Substitutions in an antibody Fv against a Yersinia DUF1493 family protein

The target, a DUF1493 family protein from Yersinia or possibly one domain of it: MVTDSDIEQRVIELFKKELPLVTTITFKKIPIKVDSVLQENFDFEDISDAADSYFKVFEVNYDNFDWRNYFPWKGKGFFSSKDPIQDKKPLTIRMFVESAKAGRWLYD

The starting Fv: VH: EVQLVESGGGLVQPGGSLRLSCATSGYTDGFYYIHWMRQAPGKGLEWVAGINVEFGTASHNQRFMDRFTISVDKSTSTAYMQMNSLRAEDTAVYYCARRPILIFSSPPDDFGVWGQGTLVTVSS VL: DIQMTQSPSSLSASVGDRVTITCRASQDISKRLNWYQQKPGKAPKLLIYYADSLQSGVPSRFSGSGSGTDYTLTISSLQPEDFATYYCQQYRGGPWTFGQGTKVEIK

Here is the predicted structure of the unmutated complex.
């Protein structure tokens, strides 16, 4: 029998395994946090590959999922110190966790 | 059914240029990549470049980055590879292939479709 | 670059035989592995993606397995149309790389 706590842990473990390691300019590892905005540290290819594995493993209904809600994500300009204003929804591991508990994508 | 057709191959002298096209037909509404592979006569397969059709973001094999540039026209579902400064070792059949984002591409069951290939011969 | 090593380079088999081809990656590729079939003069055909998922329209006698660095393609009962060259390919990291190929010949 799989509990909600077990689902949460399994989803977190999947994303930790599937996403590439992220380091700072000083080569310190950045841990993957459940509520962190994935687009800030990972590109579309990394996130979509991890999500493909997620949807297969947890058999989550993805009829409402649309990548256009989350990408393209705006990066900082090369000579700008200001964070860009995003017009796309943030995507977090918690969103995948809650959707796995529900059996369907919850965030259209 | 999704079909891919390469074109633009031919005979070119060293230092020359060619532009390859990969035209996609059939239903393609969804998220997928177009990738270019090549195969020299009697040799194995080598990845050259890929591009996300929806967002236009490309990745290139570093061996070719300064000479080959991939692009896509989303409105015509056509990917292009501009090949410059061609060398004899670039002689190969060039294939394009569609790689779906496994769960979200439409049609979802049509993974890994390849074109028939186009021959590029670089010879003096 | 992630190197892919296939084994064996060639094999001879009879119709009905069980055929096993292995592919080893130089580092963990987390099941980002495809298997292709290629016949002379033809484009490669995708058989298996994500290490163990069967492509639509591919006969169920083809199966894939493995994780980490070690992966296997199995043909449970070889048919006449299965004589071809087989390639593995990783897509974990750029550049994508292919194994050198395994030629399956009729005995």

Residues are numbered sequentially along each chain. Antibody residues are marked VH or VL, and unmarked residues belong to the target. Every structure and outcome here was computed, with a predicted interface score standing in for an assay.

The site combined helical residues, including Glu18, Phe44, Glu45, Asp49, Asp52, Phe55, Trp67 and Arg68, with loop residues such as Tyr62, Phe65, Phe71 and Pro72. In the starting model, the VH loops covered the aromatic residues, VH Arg99 paired with Asp49, and VH Glu54 paired with Arg68. The VL loops made mostly polar contacts around Lys17 and Glu18. Each mutant was built on, and compared with, the best design so far, called the working design.

Mutant 1 had serine in place of VH Ile103, a CDR-H3 residue that lay against Asp52, Phe55 and Tyr62 and made a backbone hydrogen bond to Tyr62. It was predicted to bind worse and was dropped. No reliable pose emerged, so the serine's contacts were unknown. A small polar side chain may have suited this partly aromatic surface poorly, though that did not establish a need for bulk.

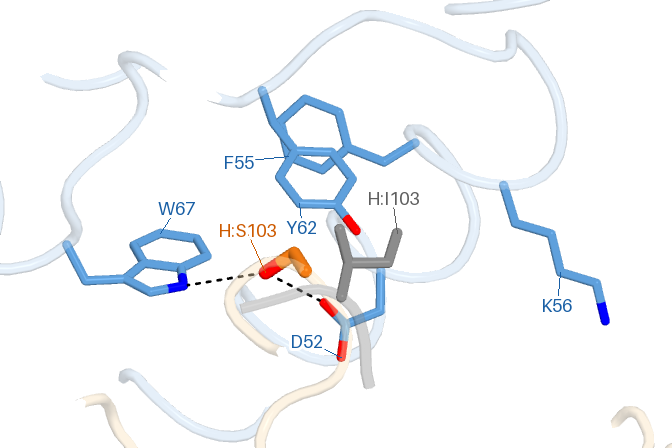
Serine (new, orange) in place of VH Ile103 (old, gray), with target residues including Asp52, Phe55 and Tyr62 in blue. Dashes in these pictures mark polar contacts in a single prediction; some don't hold up in repeat predictions, and the text doesn't count them.

Mutant 2 combined phenylalanine in place of VH Tyr33, leucine in place of VH Thr57 and phenylalanine in place of VH Leu102. The tyrosine had rested on Phe44, the threonine had made no lasting contact, and the old leucine had made a backbone hydrogen bond to Asp52. The mutant was superior by the score and became the working design. VH Phe33 touched both Phe44 and Glu45, VH Leu57 reached Phe44, Phe71 and Pro72, and VH Phe102 kept the backbone bond. In addition, VH His35 gained a hydrogen bond to Glu45, VH Ile101 met Ser48, and VL Arg92 leaned on Glu18. Fuller nonpolar coverage around Phe44 was a plausible reason, but no single substitution could be credited.

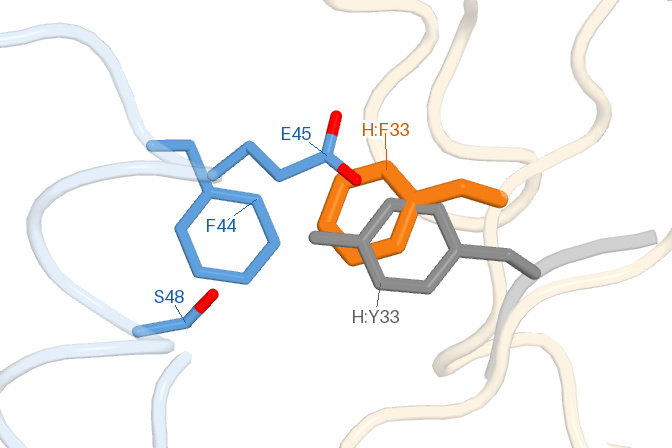
Phenylalanine in place of VH Tyr33, with Phe44, Glu45 and Ser48.

Mutant 3 carried arginine in place of VH Leu57, tyrosine in place of VL Asp28 and glutamine in place of VL Arg92. The leucine had covered Phe44, Phe71 and Pro72, while the aspartate had no regular partner. The original arginine had lain along Glu18 and Leu19 and hydrogen-bonded to the backbone from Lys17 to Leu19. Predicted binding was far worse, and the mutant was discarded. The model could not place it with confidence. Putting a charge on a hydrophobic patch or shortening a backbone-binding side chain could each have contributed.

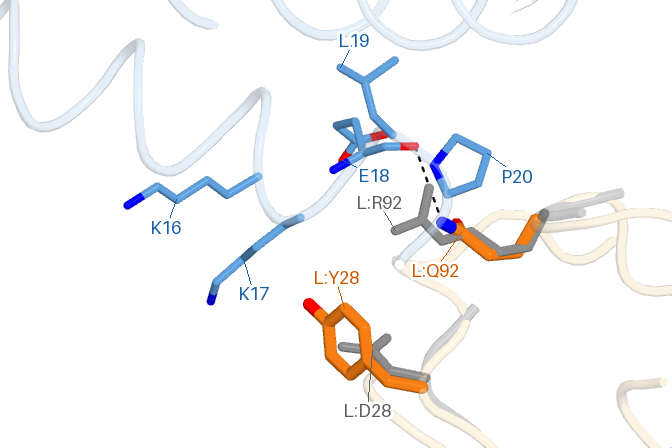
Glutamine in place of VL Arg92 and tyrosine in place of VL Asp28, with the target stretch from Lys16 to Pro20.

Mutant 4 put phenylalanine in place of VL Tyr50, which in the working design only grazed Glu18 and Ser53. The score was essentially unchanged, and tyrosine stayed. The phenylalanine made no persistent contact, and VH Leu57 lost touch with Phe71. The tyrosine hydroxyl apparently contributed little in this setting.

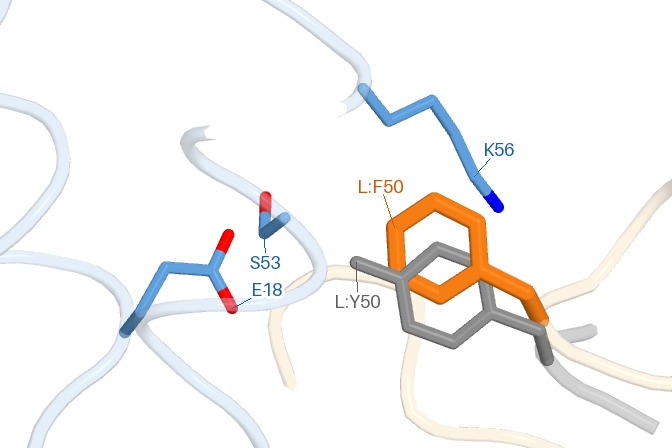
Phenylalanine in place of VL Tyr50, with Glu18, Ser53 and Lys56.

Mutant 5 had alanine in place of VH Phe33, the CDR-H1 ring lying against Phe44 and Glu45. It proved inferior by the score and was set aside. Alanine only brushed Glu45. Although VL Arg92 picked up Pro20, VH Leu57 lost Phe44, VH Ile101 lost Ser48 and VH Ile103 lost Asp52. The ring probably both filled space and helped seat the neighboring loops.

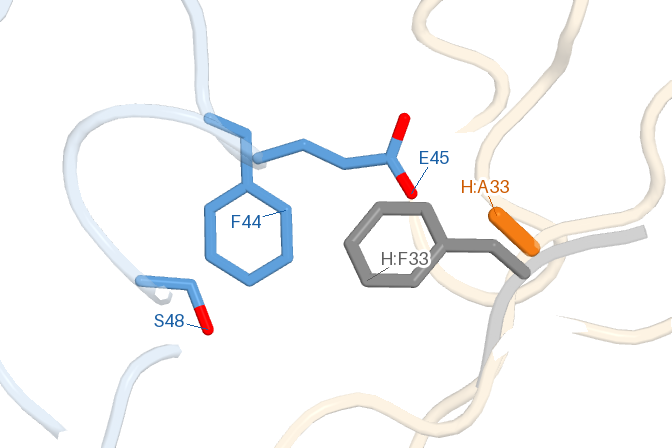
Alanine in place of VH Phe33, with Phe44, Glu45 and Ser48.

Mutant 6 placed asparagine at VL Arg32, a CDR-L1 residue that formed a salt bridge with Glu18. Predicted binding was about the same, so the working design stood. Asparagine scarcely reached Glu18. The arginine's bridge therefore seemed to bring little net benefit, as can happen when an ion pair barely repays the cost of displacing water.

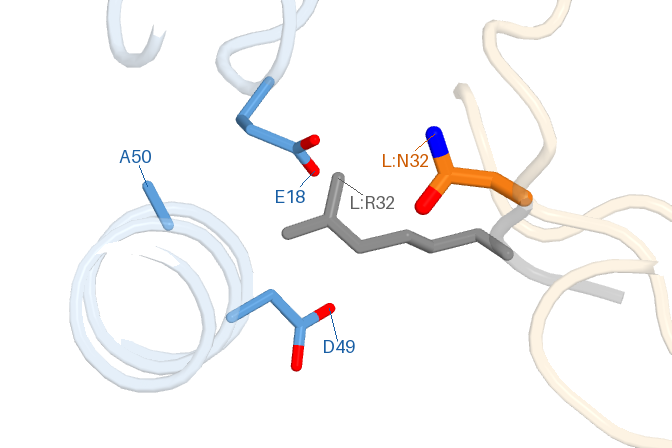
Asparagine in place of VL Arg32, with Glu18, Asp49 and Ala50.

Mutant 7 introduced phenylalanine in place of VH Ile101, which sat against Phe44 and Ser48. This mutant was predicted to bind worse and went no further. The ring kept Phe44 but met Trp67 instead of Ser48, and VH Phe104 lost its contact with Phe65. The larger side chain may have disturbed the fit of CDR-H3.

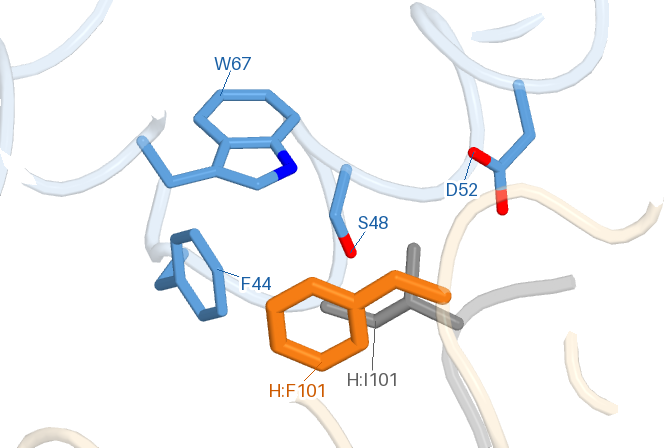
Phenylalanine in place of VH Ile101, with Phe44, Ser48, Asp52 and Trp67.

Mutant 8 had lysine in place of VL Arg32, the salt-bridge partner of Glu18. It was predicted to bind better and was adopted as the working design. Lysine kept the bridge, lay against Glu18 and hydrogen-bonded to its backbone. VL Tyr50 also gained a hydrogen bond to Glu18, while VL Arg92 stopped leaning on that residue. Since asparagine had matched arginine, the gain probably came from how the slimmer lysine fitted around Glu18, rather than from charge alone.

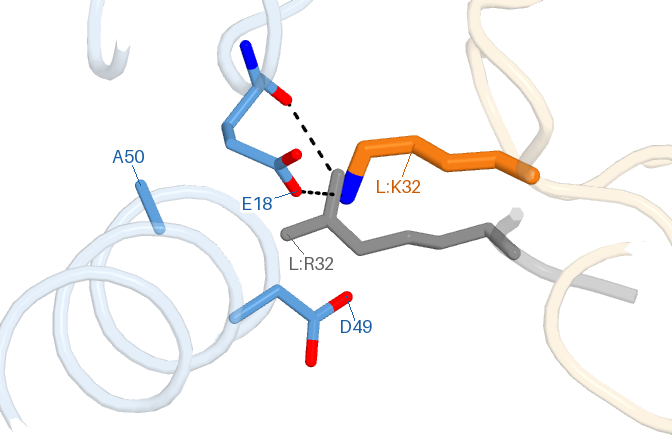
Lysine in place of VL Arg32, with Glu18, Asp49 and Ala50.

Mutant 9 put serine in place of VH Asn52, a CDR-H2 residue touching Phe44. The result was superior by the score, and serine was carried forward in the new working design. It touched Phe44 just as asparagine had, so the contacts did not explain the gain. A smaller side chain may simply have sat more comfortably beside the ring.

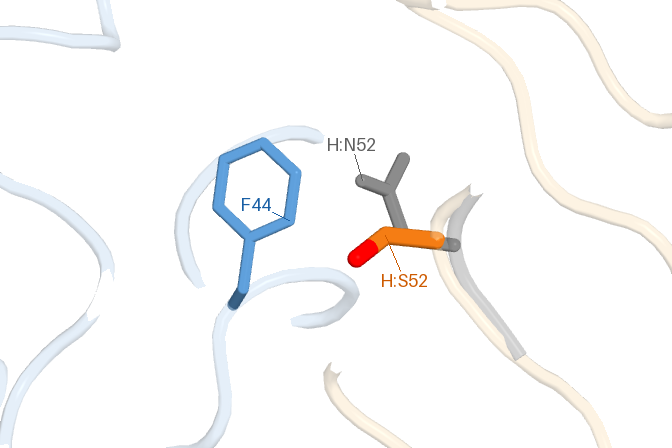
Serine in place of VH Asn52, with Phe44.

Mutant 10 had arginine in place of VH Pro107, a CDR-H3 residue with no consistent target contact. It scored level with the working design and was not kept. The arginine found no partner either, suggesting that a positive charge offered little when it was out of reach of the target's acidic residues.

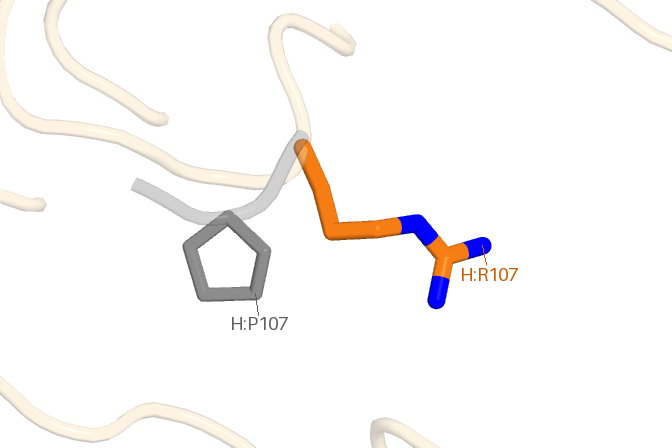
Arginine in place of VH Pro107, with the old binder laid onto the new pose and no target residue near enough to draw.

Mutant 11 carried tyrosine in place of VH Phe55, which nestled among Phe44, Trp67, Arg68, Phe71 and Pro72. It was predicted to bind far worse and was rejected. Tyrosine kept Phe44, Trp67 and Arg68 but lost Phe71 and Pro72, and VH Phe31 came away from Trp67 and Arg68. VH Glu54 gained a salt bridge to Arg68, but VH Lys74 also came close to that like charge. The added hydroxyl probably could not be accommodated in the largely nonpolar pocket, shifting the ring and its neighbors.

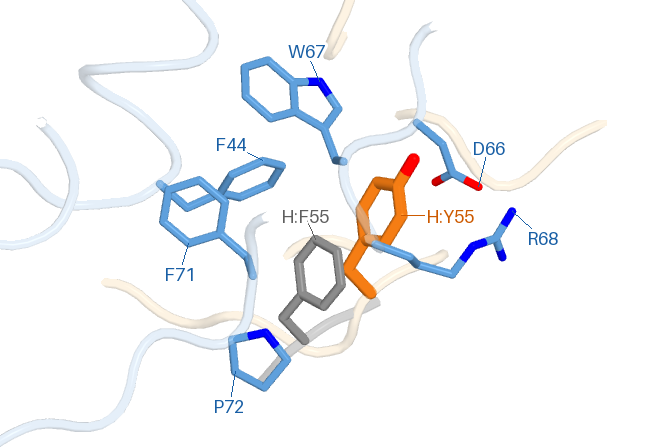
Tyrosine in place of VH Phe55, with Phe44, Trp67, Arg68, Phe71 and Pro72.

Mutant 12 combined histidine in place of VH Phe31, valine in place of VH Leu57 and lysine in place of VL Arg92. The phenylalanine had rested on Trp67 and Arg68, the leucine had spanned Phe44, Phe71 and Pro72, and the arginine had hydrogen-bonded to the Leu19 backbone. The mutant was markedly inferior by the score and was dropped. Histidine made no stable contact, and valine retained only Pro72. Lysine bonded to the Lys17 backbone and touched Glu18, while VL Tyr50 lost its bond to Glu18. Thinner hydrophobic coverage was a likely factor, though the substitutions could not be weighed separately.

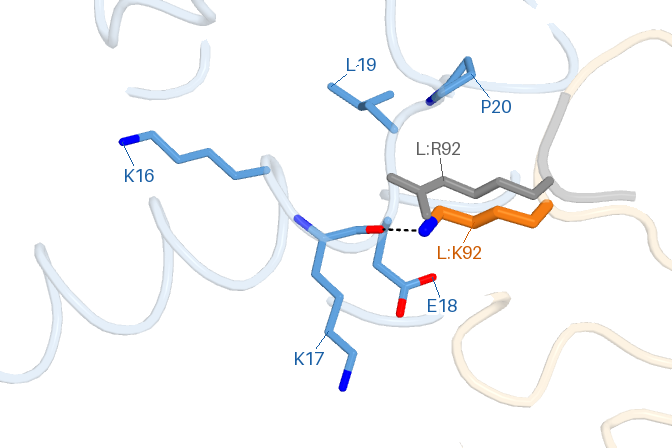
Lysine in place of VL Arg92, with the target stretch from Lys16 to Pro20.

Mutant 13 had phenylalanine in place of VH Asp29, a CDR-H1 residue that did not engage the target. Predicted binding hardly moved, and aspartate was retained. The new ring made no steady contact. Elsewhere, VH Glu54 paired with Arg68, and VH Phe102 touched Ala51 and made a backbone hydrogen bond to Trp67. Meanwhile VH Phe31 lost Trp67 and Arg68, and VH Leu57 lost Phe44. These gains and losses may have offset one another.

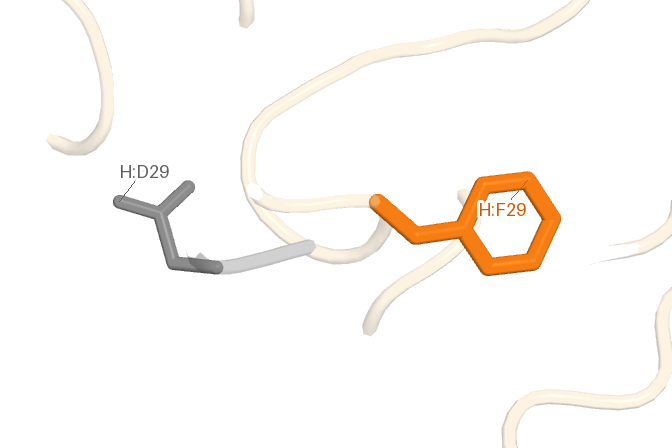
Phenylalanine in place of VH Asp29, with the old binder laid onto the new pose and no target residue within drawing range.

Mutant 14 brought together asparagine in place of VH Phe33, aspartate in place of VH Phe55 and isoleucine in place of VH Ser59. The first ring had covered Phe44 and Glu45, the second had filled the pocket between Phe44, Trp67, Arg68, Phe71 and Pro72, and the serine had just brushed Asp43. The mutant was predicted to bind much worse and was abandoned. It yielded no trustworthy pose. Exchanging both rings for small polar groups probably stripped the cover from Phe44, consistent with the earlier single substitutions at those positions.

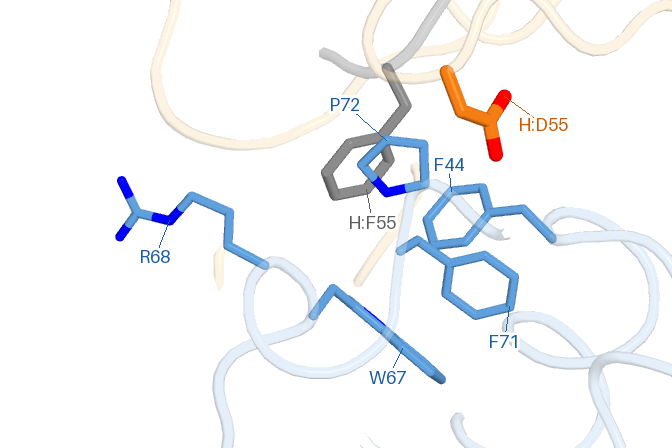
Aspartate in place of VH Phe55, with Phe44, Trp67, Arg68, Phe71 and Pro72.

Mutant 15 had leucine in place of VH Phe31, glycine in place of VH Ile103 and asparagine in place of VL Ser30. The phenylalanine had touched Trp67 and Arg68, the isoleucine had lain across Asp52, Phe55, Lys56 and Tyr62, and the serine had bonded to the Lys17 backbone. By the score it was comparable to the working design, which stayed in place. Leucine only skimmed Arg68, and glycine only skimmed Tyr62, while asparagine touched Lys17 and hydrogen-bonded to Glu18. VH Glu54 paired with Arg68, VH Ile101 reached Trp67, and VL Arg92 bonded to the Glu18 backbone, although VL Lys32 and VL Tyr50 loosened their hold on Glu18. The new contacts may have compensated for the losses. Whatever had hurt the serine mutant at VH position 103, a large side chain was not indispensable in this combination.

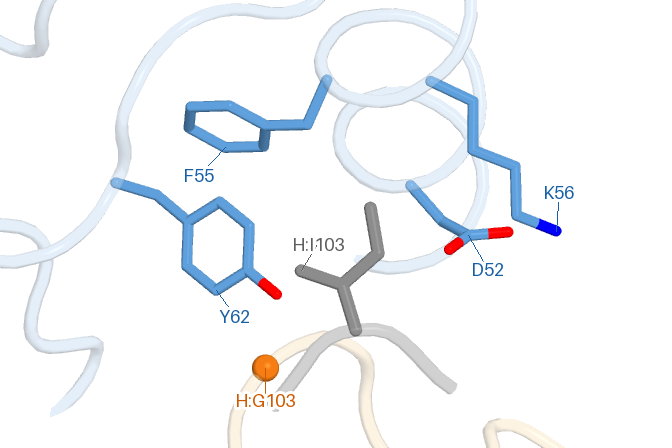
Glycine in place of VH Ile103, with Asp52, Phe55, Lys56 and Tyr62.

Mutant 16 carried lysine in place of VH His35, glutamine in place of VH Phe102 and lysine in place of VL Tyr50. The old residues had hydrogen-bonded to Glu45, Asp52 and Glu18 respectively, the phenylalanine through a backbone bond. Predicted binding was little changed, and none of the substitutions was kept. VH Lys35 formed a salt bridge with Glu45, VH Gln102 lay against Asp52, and VL Lys50 bridged to Glu18 and hydrogen-bonded to Ser53. The new ion pairs may have been worth no more than the bonds given up.

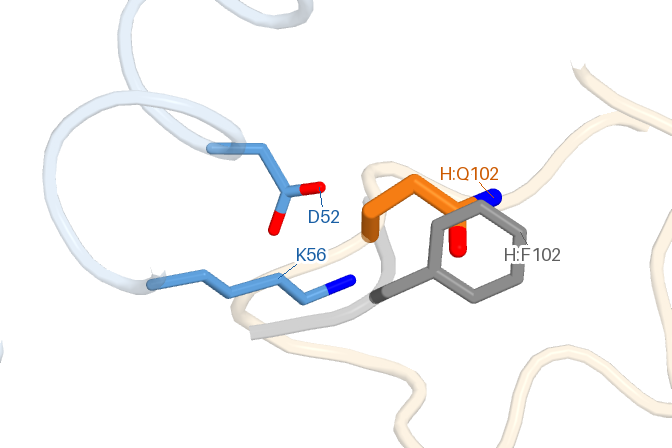
Glutamine in place of VH Phe102, with Asp52 and Lys56.

Mutant 17 put proline in place of VH Val53, a CDR-H2 residue with no lasting target contact. The score showed no real difference, and valine remained. Proline also stayed clear of the target, and the loop apparently tolerated its more restricted backbone.

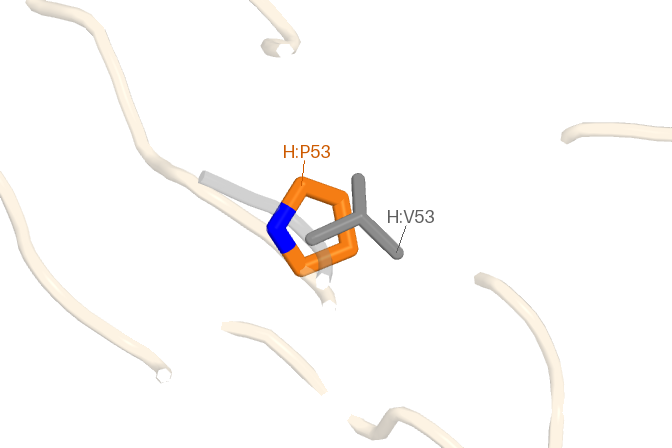
Proline in place of VH Val53, with no target residue close enough to draw.

Mutant 18 had tryptophan in place of VH Phe33, which rested on Phe44 and Glu45. It was far inferior by the score and was not adopted. Tryptophan touched the same residues, while VL Arg92 gained a bond to the Glu18 backbone and VL Tyr50 lost its bond to Glu18. Those contacts did not account for so large a drop. With alanine also unfavorable, a plausible reading was that the space suited a single ring and the indole crowded it.

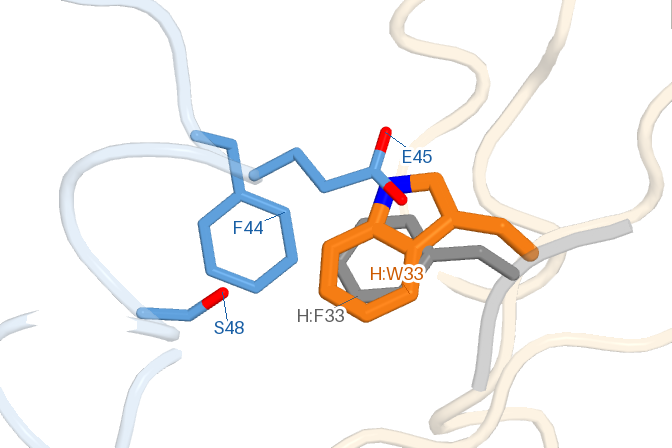
Tryptophan in place of VH Phe33, with Phe44, Glu45 and Ser48.

The best design overall was mutant 9, which carried VH Phe33, Ser52, Leu57 and Phe102 together with VL Lys32. It was predicted to bind far better than the starting Fv, and its interface was modelled with confidence.

Its sequences: VH: EVQLVESGGGLVQPGGSLRLSCATSGYTDGFYFIHWMRQAPGKGLEWVAGISVEFGLASHNQRFMDRFTISVDKSTSTAYMQMNSLRAEDTAVYYCARRPIFIFSSPPDDFGVWGQGTLVTVSS VL: DIQMTQSPSSLSASVGDRVTITCRASQDISKKLNWYQQKPGKAPKLLIYYADSLQSGVPSRFSGSGSGTDYTLTISSLQPEDFATYYCQQYRGGPWTFGQGTKVEIK

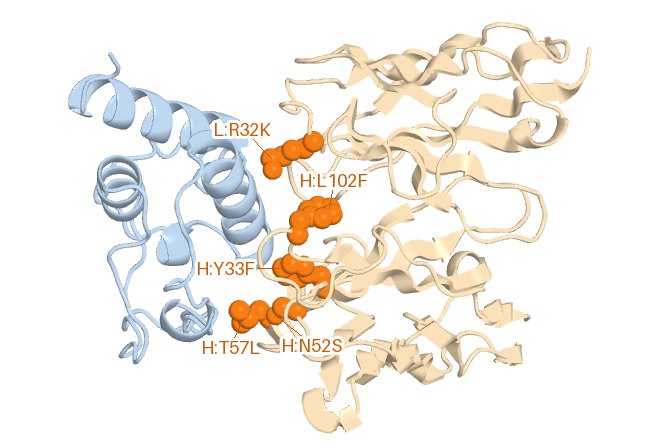
The whole final complex, with the target in pale blue, the binder in pale orange and the side chains that differ from the start as orange spheres.

Above all, the predictions favored a closely fitted, mostly nonpolar cover over Phe44 and the adjoining Trp67, Phe71 and Pro72. That meant phenylalanine at VH positions 33 and 55, isoleucine at VH 101 and a small serine at VH 52. Leucine at VH 57 completed the patch, although it was never tested alone. VH Phe104 lay against Tyr62, Phe65 and Trp67, and VH Arg99 paired with Glu45 and Asp49, but neither was varied. On the VL side, the predictions favored lysine at position 32, fitted against Glu18, with Arg92 bonding to the nearby target backbone.

The changes to avoid were alanine or tryptophan at VH 33, tyrosine at VH 55, phenylalanine at VH 101 and serine at VH 103, along with combinations that made the cover over Phe44 smaller or more polar. Substitutions away from the interface and extra salt bridges brought no predicted gain. At this site, the predictions rewarded side chains of the right size and shape more than added bulk or charge.